The target is an HP0495 family protein from Helicobacter, possibly a single domain of it. The site spans helices and neighboring loops, where hydrophobic side chains lie among charged ones.

Target sequence: MRHIEGKPNIIYPCKWEFRIIGESQERLTTIIQELVQKPYNLIIKNHSSKGRFISMHLDVEVIDETERNSIYSALSSHPEVKMVL

Starting nanobody: QVQLQESGGGLVQAGGSLRLSCAASGTGFIVARMGWYRQAPGKEREFVATIPFLGATKYADSVKGRFTISRDNAKNTVYLQMNSLKPEDTAVYYCAVRVLSLSRSSSVSEYWGQGTQVTVSS

Here is the predicted structure of the unmutated complex.
């Protein structure tokens, strides 16, 4: 029997935080505005070392795992988005 | 380049139901907003329903409680379930999608289907 670790029980709907890294606040904000048409909170964090990258935290309610994975996939596939955590 | 394929229209008696589908195909984009509009002969095109990538659906007052919009993001397909149909619902129904380009410009474009006829007889 295999012990499976690391996956919490997630009760939906729930608030989820996406951490989005890219080079342009304006372009990242445009992408988020086009994808998310419900209330969200977007916090701009400081740049990485040397100020080349910015980090943004997107807090938004997701209704199920499919919705959460869909937004993650859309964000991570966009060339303006360098990383999504 | 986005290609839209609508289906599901037809002739139905008042009180009946139809389900419209519209699939967006192609590469290089994310489908952001999808929706349905309709145009009866001699009238202006009017809004029916929209569904965003993430967020709440919206409906025209004339269809609330009777029509339900939904989408399958994996298939880039939007659906319109039309129940309790009335003769005044007779129109050509158009699928519309707003896409976000997967390019560094992040440009946004809107595309329209060819339309599918819905006829509700009394």
């Amino acid at each position: 029997m295999r012990h499976i670790e690391g996956k919490p029980n997630i009760i939906y709907p729930c608030k989820w935080e996406f951490r989005i890294i890219g080079e342009s606040q304006e372009r990242l904000t445009t992408i988020i505005q086009e994808l998310v048409q419900k209330p969200y909170n977007l916090i701009i964090k400081n740049h990485s070392s040397k100020g080349r990258f910015i980090s943004m935290h997107l807090d938004v309610e997701v209704i199920d795992e499919t919705e959460r994975n869909s937004i993650y996939s859309a964000l991570s596939s966009h060339p303006e988005v360098k990383m999504v955590l | 380049q986005v290609q839209l394929q609508e289906s599901g229209g037809g002739l139905v008696q008042a009180g009946g139901s139809l389900r419209l589908s519209c699939a967006a195909s192609g590469t290089g984009f994310i489908v952001a907003r999808m929706g349905w509009y309709r145009q009866a002969p001699g009238k202006e095109r009017e809004f029916v329903a929209t569904i965003p990538f993430l967020g709440a659906t919206k409906y025209a007052d004339s269809v609330k409680g009777r029509f339900t919009i939904s989408r399958d993001n994996a298939k880039n397909t939007v659906y319109l379930q039309m129940n309790s149909l009335k003769p005044e619902d007779t129109a050509v129904y158009y699928c519309a999608v707003r896409v976000l380009s997967l390019s560094r410009s992040s440009s946004v474009s809107e595309y329209w289907g060819q339309g599918t006829q819905v006829t509700v007889s009394s």

Residues are numbered sequentially along each chain, not by an antibody scheme. All structures and binding outcomes here are computed predictions, untested by experiment.

At the start, the binder's I30 (CDR1) and F53 (CDR2) meet at target A74, while binder L54 lies against target V36, K38 and E67. In CDR3, R98 forms a salt bridge with target E34, and L100 and L102 contact target H78. This design is the current lead until a candidate improves on it.

Any binding penalty from F53L with R104Y? Yes, a penalty is predicted. Binder F53 touches target L35, S70 and A74, whereas the smaller leucine reaches only L35. In CDR3, tyrosine contacts target P79 and E80 and hydrogen-bonds to K82, but gives up the salt bridge to E23. Either loss could be responsible.

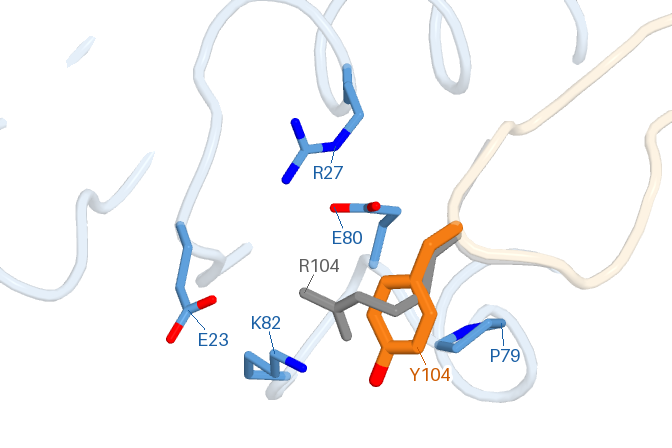
R104Y near target E23, P79, E80 and K82, with the old side chain gray, the new one orange and target residues blue. Only one of the repeated predictions is pictured each time, with dashes for its possible hydrogen bonds; some don't hold up in repeat predictions, and the text doesn't count them.

What would you expect from A32G, F53R and L100F together? Expect far weaker binding, with no reliable pose. Binder A32 only grazes target E34, but F53 and L100 cover largely hydrophobic surface, including target L35 and I31 respectively. Adding charge at one and bulk at the other may spoil that fit.

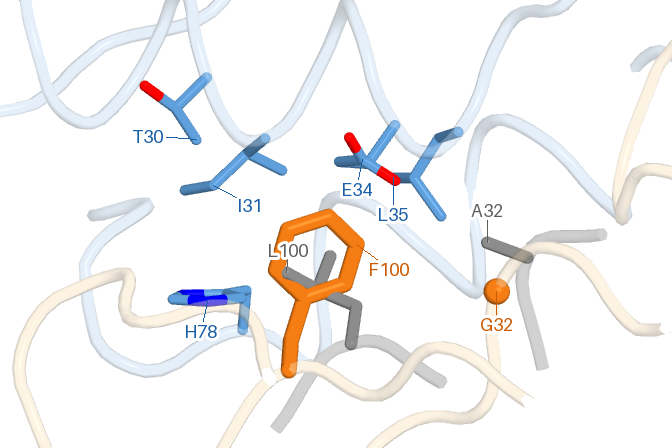
L100F and A32G near target I31, E34 and H78.

Is binding gained or reduced with P52T, S101L and S106T? Gained, by prediction, and this candidate becomes the current lead. In CDR3, T106 rests against target R27, I31 and E80, which serine only brushes, so its extra methyl group may help. Binder T52 keeps the contact with target Q37, and L101 keeps the backbone hydrogen bond to H78. The gain comes despite binder L54 losing its backbone hydrogen bonds to target L35 and Q37, and no single edit can be credited.

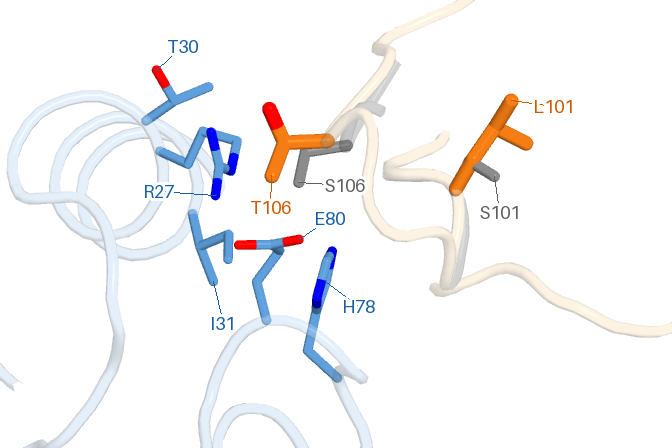
S106T and S101L near target R27, I31, H78 and E80.

Do L54K and S103G carry a binding penalty? Yes, a large predicted one, leaving no dependable pose. Binder L54 now nestles among target V36, K38, E67 and I71, where lysine may suit the hydrophobic residues poorly and repel K38. S103, in CDR3, only skims target H78, P79 and E80, though glycine could loosen the loop.

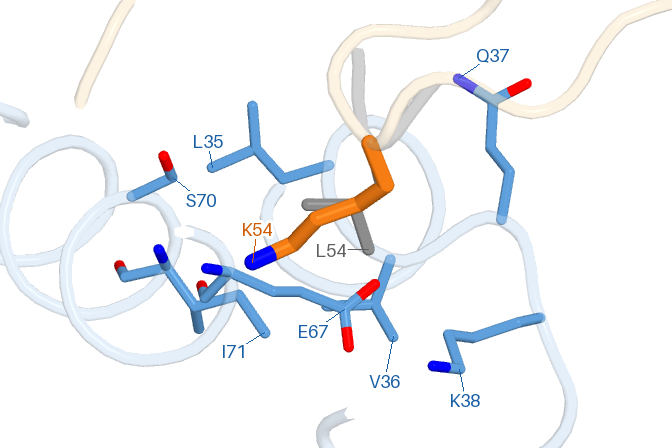
L54K overlaid on the earlier pose, near target V36, K38, E67 and I71.

What should happen with A32Q alone? Expect much weaker binding, as the model cannot place this candidate reliably. In the current lead, this CDR1 alanine sits against target E34 and makes a backbone hydrogen bond to Q37. Glutamine is probably too long for so close an approach.

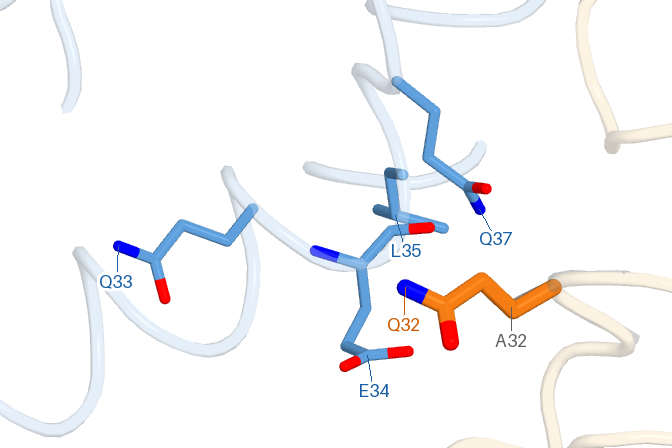
A32Q overlaid on the earlier pose, near target E34 and Q37.

Is binding gained or reduced with L54M, S103T and R104Y? Sharply reduced in the prediction, with no trustworthy pose. Methionine is hydrophobic but lacks leucine's branching, which may matter beside target V36 and I71. Binder R104's contact with target E80 is also at stake, and threonine could alter the loop, so the cause is unresolved.

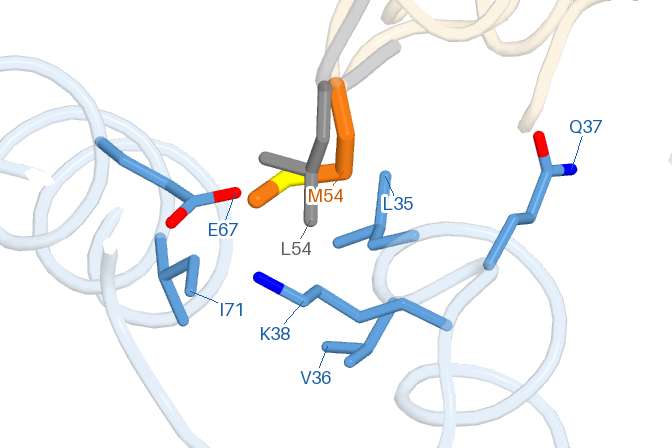
L54M near target V36, K38, E67 and I71.

Any penalty from F53L, L101H and L102F? Yes, predicted binding falls. Binder L53 only grazes target L35 and A74 and no longer reaches S70. H101 adds a backbone hydrogen bond to target R27, and F102 retains the contacts with H78 and P79. Elsewhere, binder I30 shifts from target A74 to S77 and H78, and binder L54 trades target K38 and E67 for S70. Losing the ring at 53 is a plausible cause, since both candidates with F53L show thinner packing there.

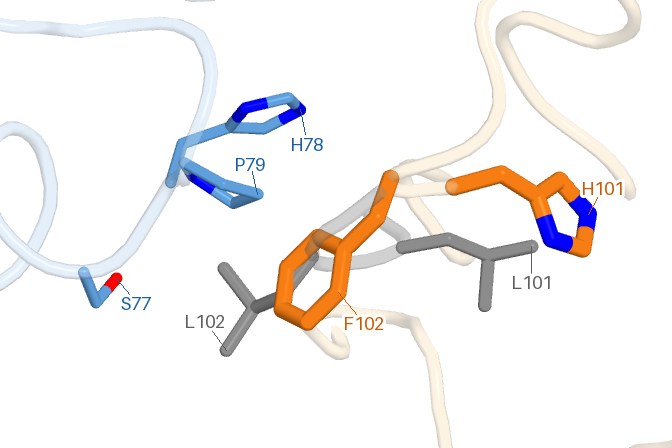
L102F and L101H near target S77, H78 and P79.

What would you expect if I30L, L102Y and S103R were applied? Expect far weaker binding and no settled pose. Binder I30 contacts target L35 and A74, and leucine's different branching may fit less well. Tyrosine could crowd target H78 and P79, while arginine adds bulk and charge next door.

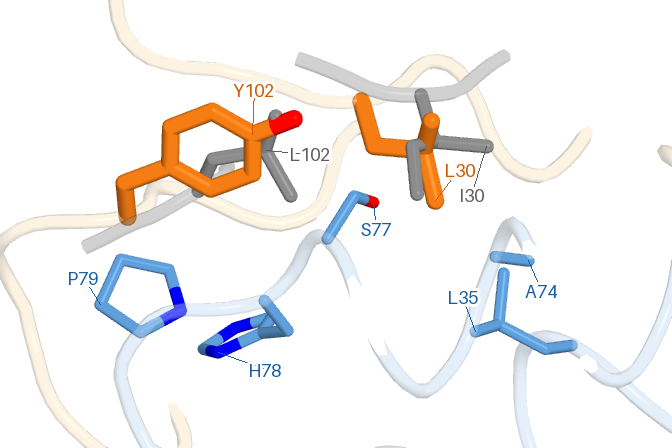
L102Y and I30L near target L35, A74, H78 and P79.

Does binding rise or fall with F53I, L54H and L101H? It is predicted to fall steeply, and no clear pose emerges. The CDR2 edits remove the ring lying on target L35 and A74 and put a polar group beside V36 and I71. They seem likelier causes than L101H, which appears earlier with its backbone bond to target H78 intact.

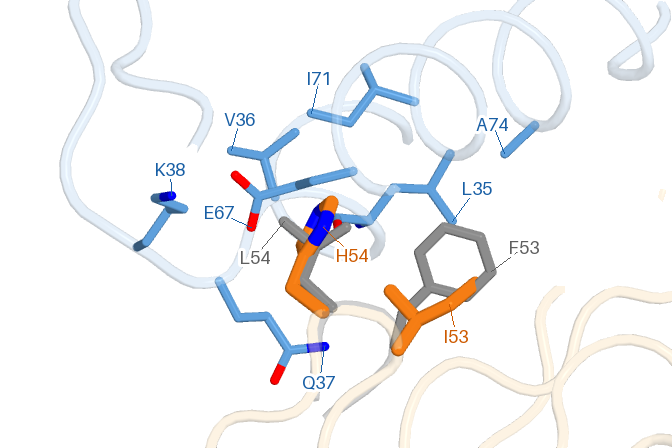
L54H and F53I overlaid on the earlier pose, near target L35, V36, I71 and A74.

Is there a binding cost to T52S, R98H and L100W? Yes, a heavy predicted cost, with no credible pose. Histidine, shorter and mostly neutral, is unlikely to preserve the salt bridge to target E34. Tryptophan may overfill leucine's place among target I31, L35 and H78, and serine removes a methyl group beside target Q37.

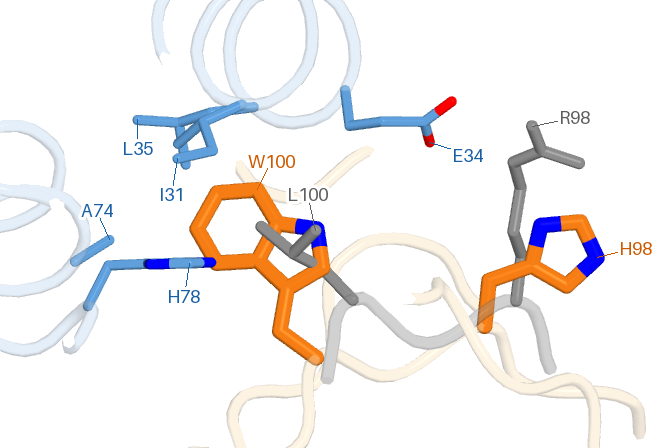
L100W and R98H near target I31, E34, L35 and H78.

What would A32R, L100I and S103Y do to binding? Expect a large loss, with no reliable placement. Arginine, like glutamine, may be too long beside target E34 and Q37. Isoleucine also changes the shape presented to target I31 and L35, and tyrosine enlarges a residue at the rim, so the blame may be shared.

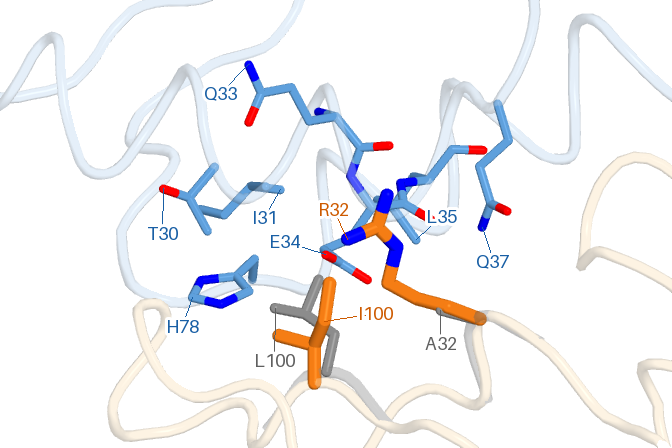
L100I and A32R overlaid on the earlier pose, near target I31, E34, Q37 and H78.

Is binding gained or reduced with L54A and S103A? Greatly reduced, according to the model, which finds no convincing pose. Alanine probably cannot span the space leucine fills between target V36 and I71. Binder S103 has little contact to lose, though this pair cannot separate the two effects.

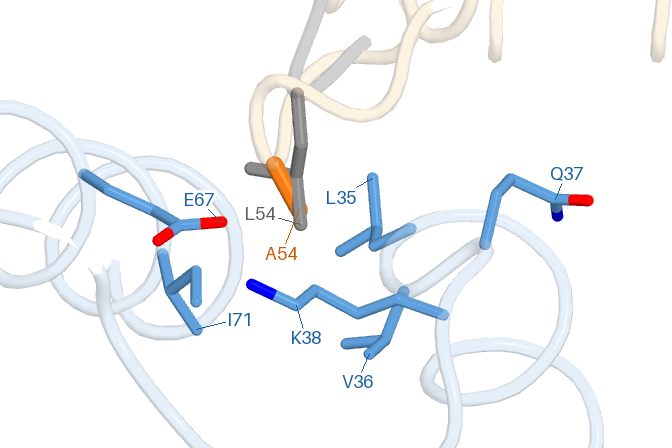
L54A near target V36, K38, E67 and I71.

Any penalty from L54A by itself? Yes, a large one is predicted, again without a dependable pose. Trimming the side chain that contacts target V36, K38, E67 and I71 is therefore enough, with binder S103 untouched. Together with the lysine, methionine and histidine candidates, this suggests that the spot favors leucine's size, shape and hydrophobicity.

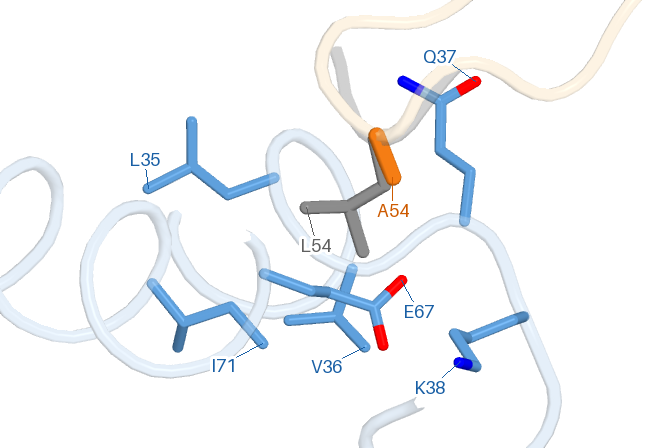
L54A overlaid on the earlier pose, near target V36, K38, E67 and I71.

What would you expect from R33D? Expect much weaker binding and no clear pose. This CDR1 arginine makes only glancing contact with target Q37, so its contacts do not explain the result. Reversing the charge might repel target E34 or disturb the binder's own loops.

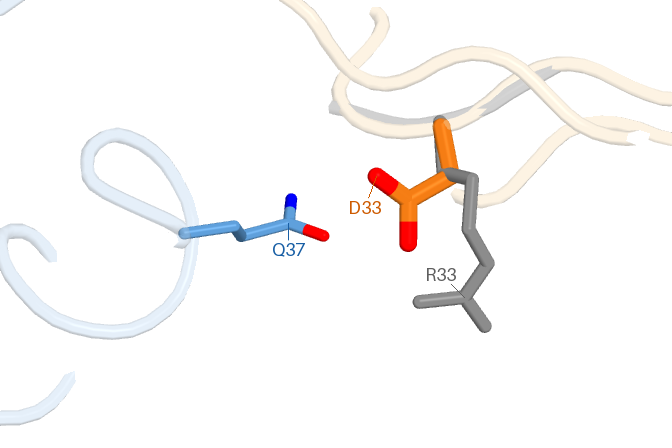
R33D overlaid on the earlier pose, near target Q37.

Do I30M and R98F strengthen or weaken binding? They are predicted to weaken it greatly, leaving the pose uncertain. Phenylalanine cannot form a salt bridge with target E34, and flexible methionine may sit less snugly on target L35 and A74. Neither edit is tested alone.

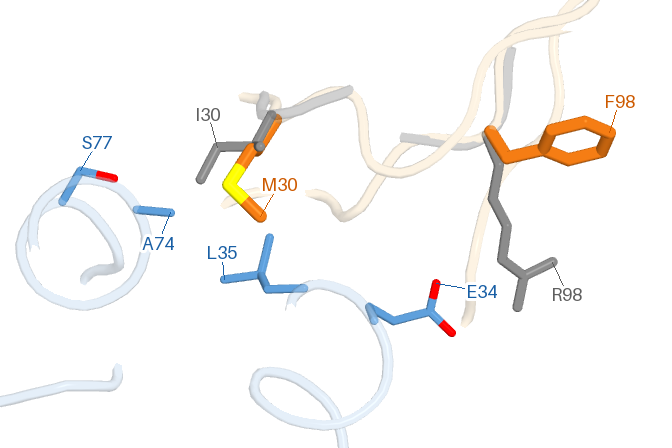
I30M and R98F overlaid on the earlier pose, near target E34, L35 and A74.

Any binding penalty from A32V with A56G? None; the prediction is a bonus, and both edits join the current lead. Valine keeps alanine's contact with target E34 and backbone hydrogen bond to Q37, while CDR2 position 56 has no lasting target contact before or after. These unchanged contacts leave the gain unexplained. Compact valine may fill space where longer side chains do not fit, or glycine may relax CDR2.

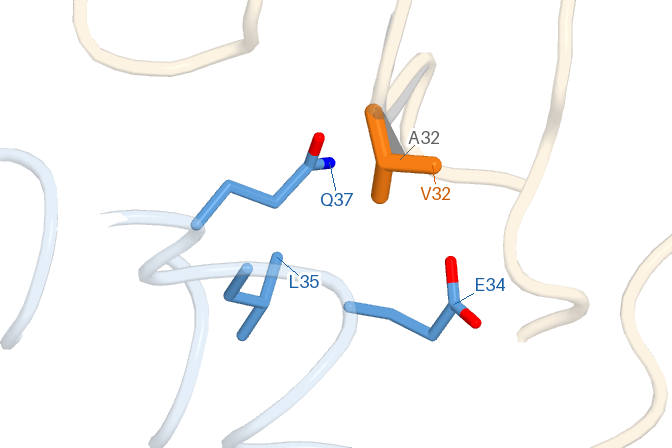
A32V near target E34, L35 and Q37.

What would you expect if S105P were applied? Expect stronger binding, and this candidate becomes the current lead. The CDR3 serine has no consistent partner, whereas proline rests on target R27. Neighboring binder T106 gains packing and a hydrogen bond with target H78, plus a backbone hydrogen bond to E80. Proline restricts the backbone, so it plausibly holds the loop in a shape that suits the site.

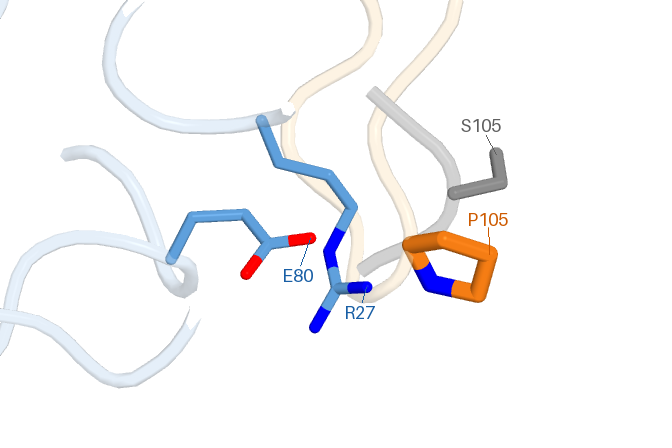
S105P near target R27 and E80.

The best design overall carries A32V, P52T, A56G, S101L, S105P and S106T. Its interface is modelled with confidence, and it is predicted to bind far better than the starting nanobody.

Final sequence: QVQLQESGGGLVQAGGSLRLSCAASGTGFIVVRMGWYRQAPGKEREFVATITFLGGTKYADSVKGRFTISRDNAKNTVYLQMNSLKPEDTAVYYCAVRVLLLSRPTSVSEYWGQGTQVTVSS

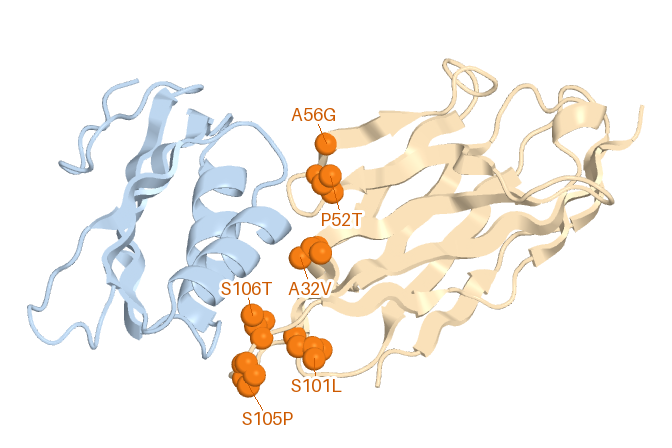
The final complex, with the target pale blue, the binder pale orange and side chains that differ from the start as orange spheres.

Against this target, the predictions favor closely fitted hydrophobic side chains. The clearest case is leucine at binder position 54, against target V36 and I71. Combined edits also point to an aromatic ring at 53 and isoleucine at 30 over target L35 and A74, leucines at 100 and 102 around target H78, and arginine at 98 paired with target E34. Binder position 32 suits a compact residue such as valine, while proline at 105 and threonine at 106 extend the interface across target R27, H78 and E80.

The predictions argue most directly against shrinking binder L54, placing a long side chain at 32 or making 33 acidic. With less certainty, they also discourage removing the ring at 53, losing the charge at 98 or adding bulk at 100.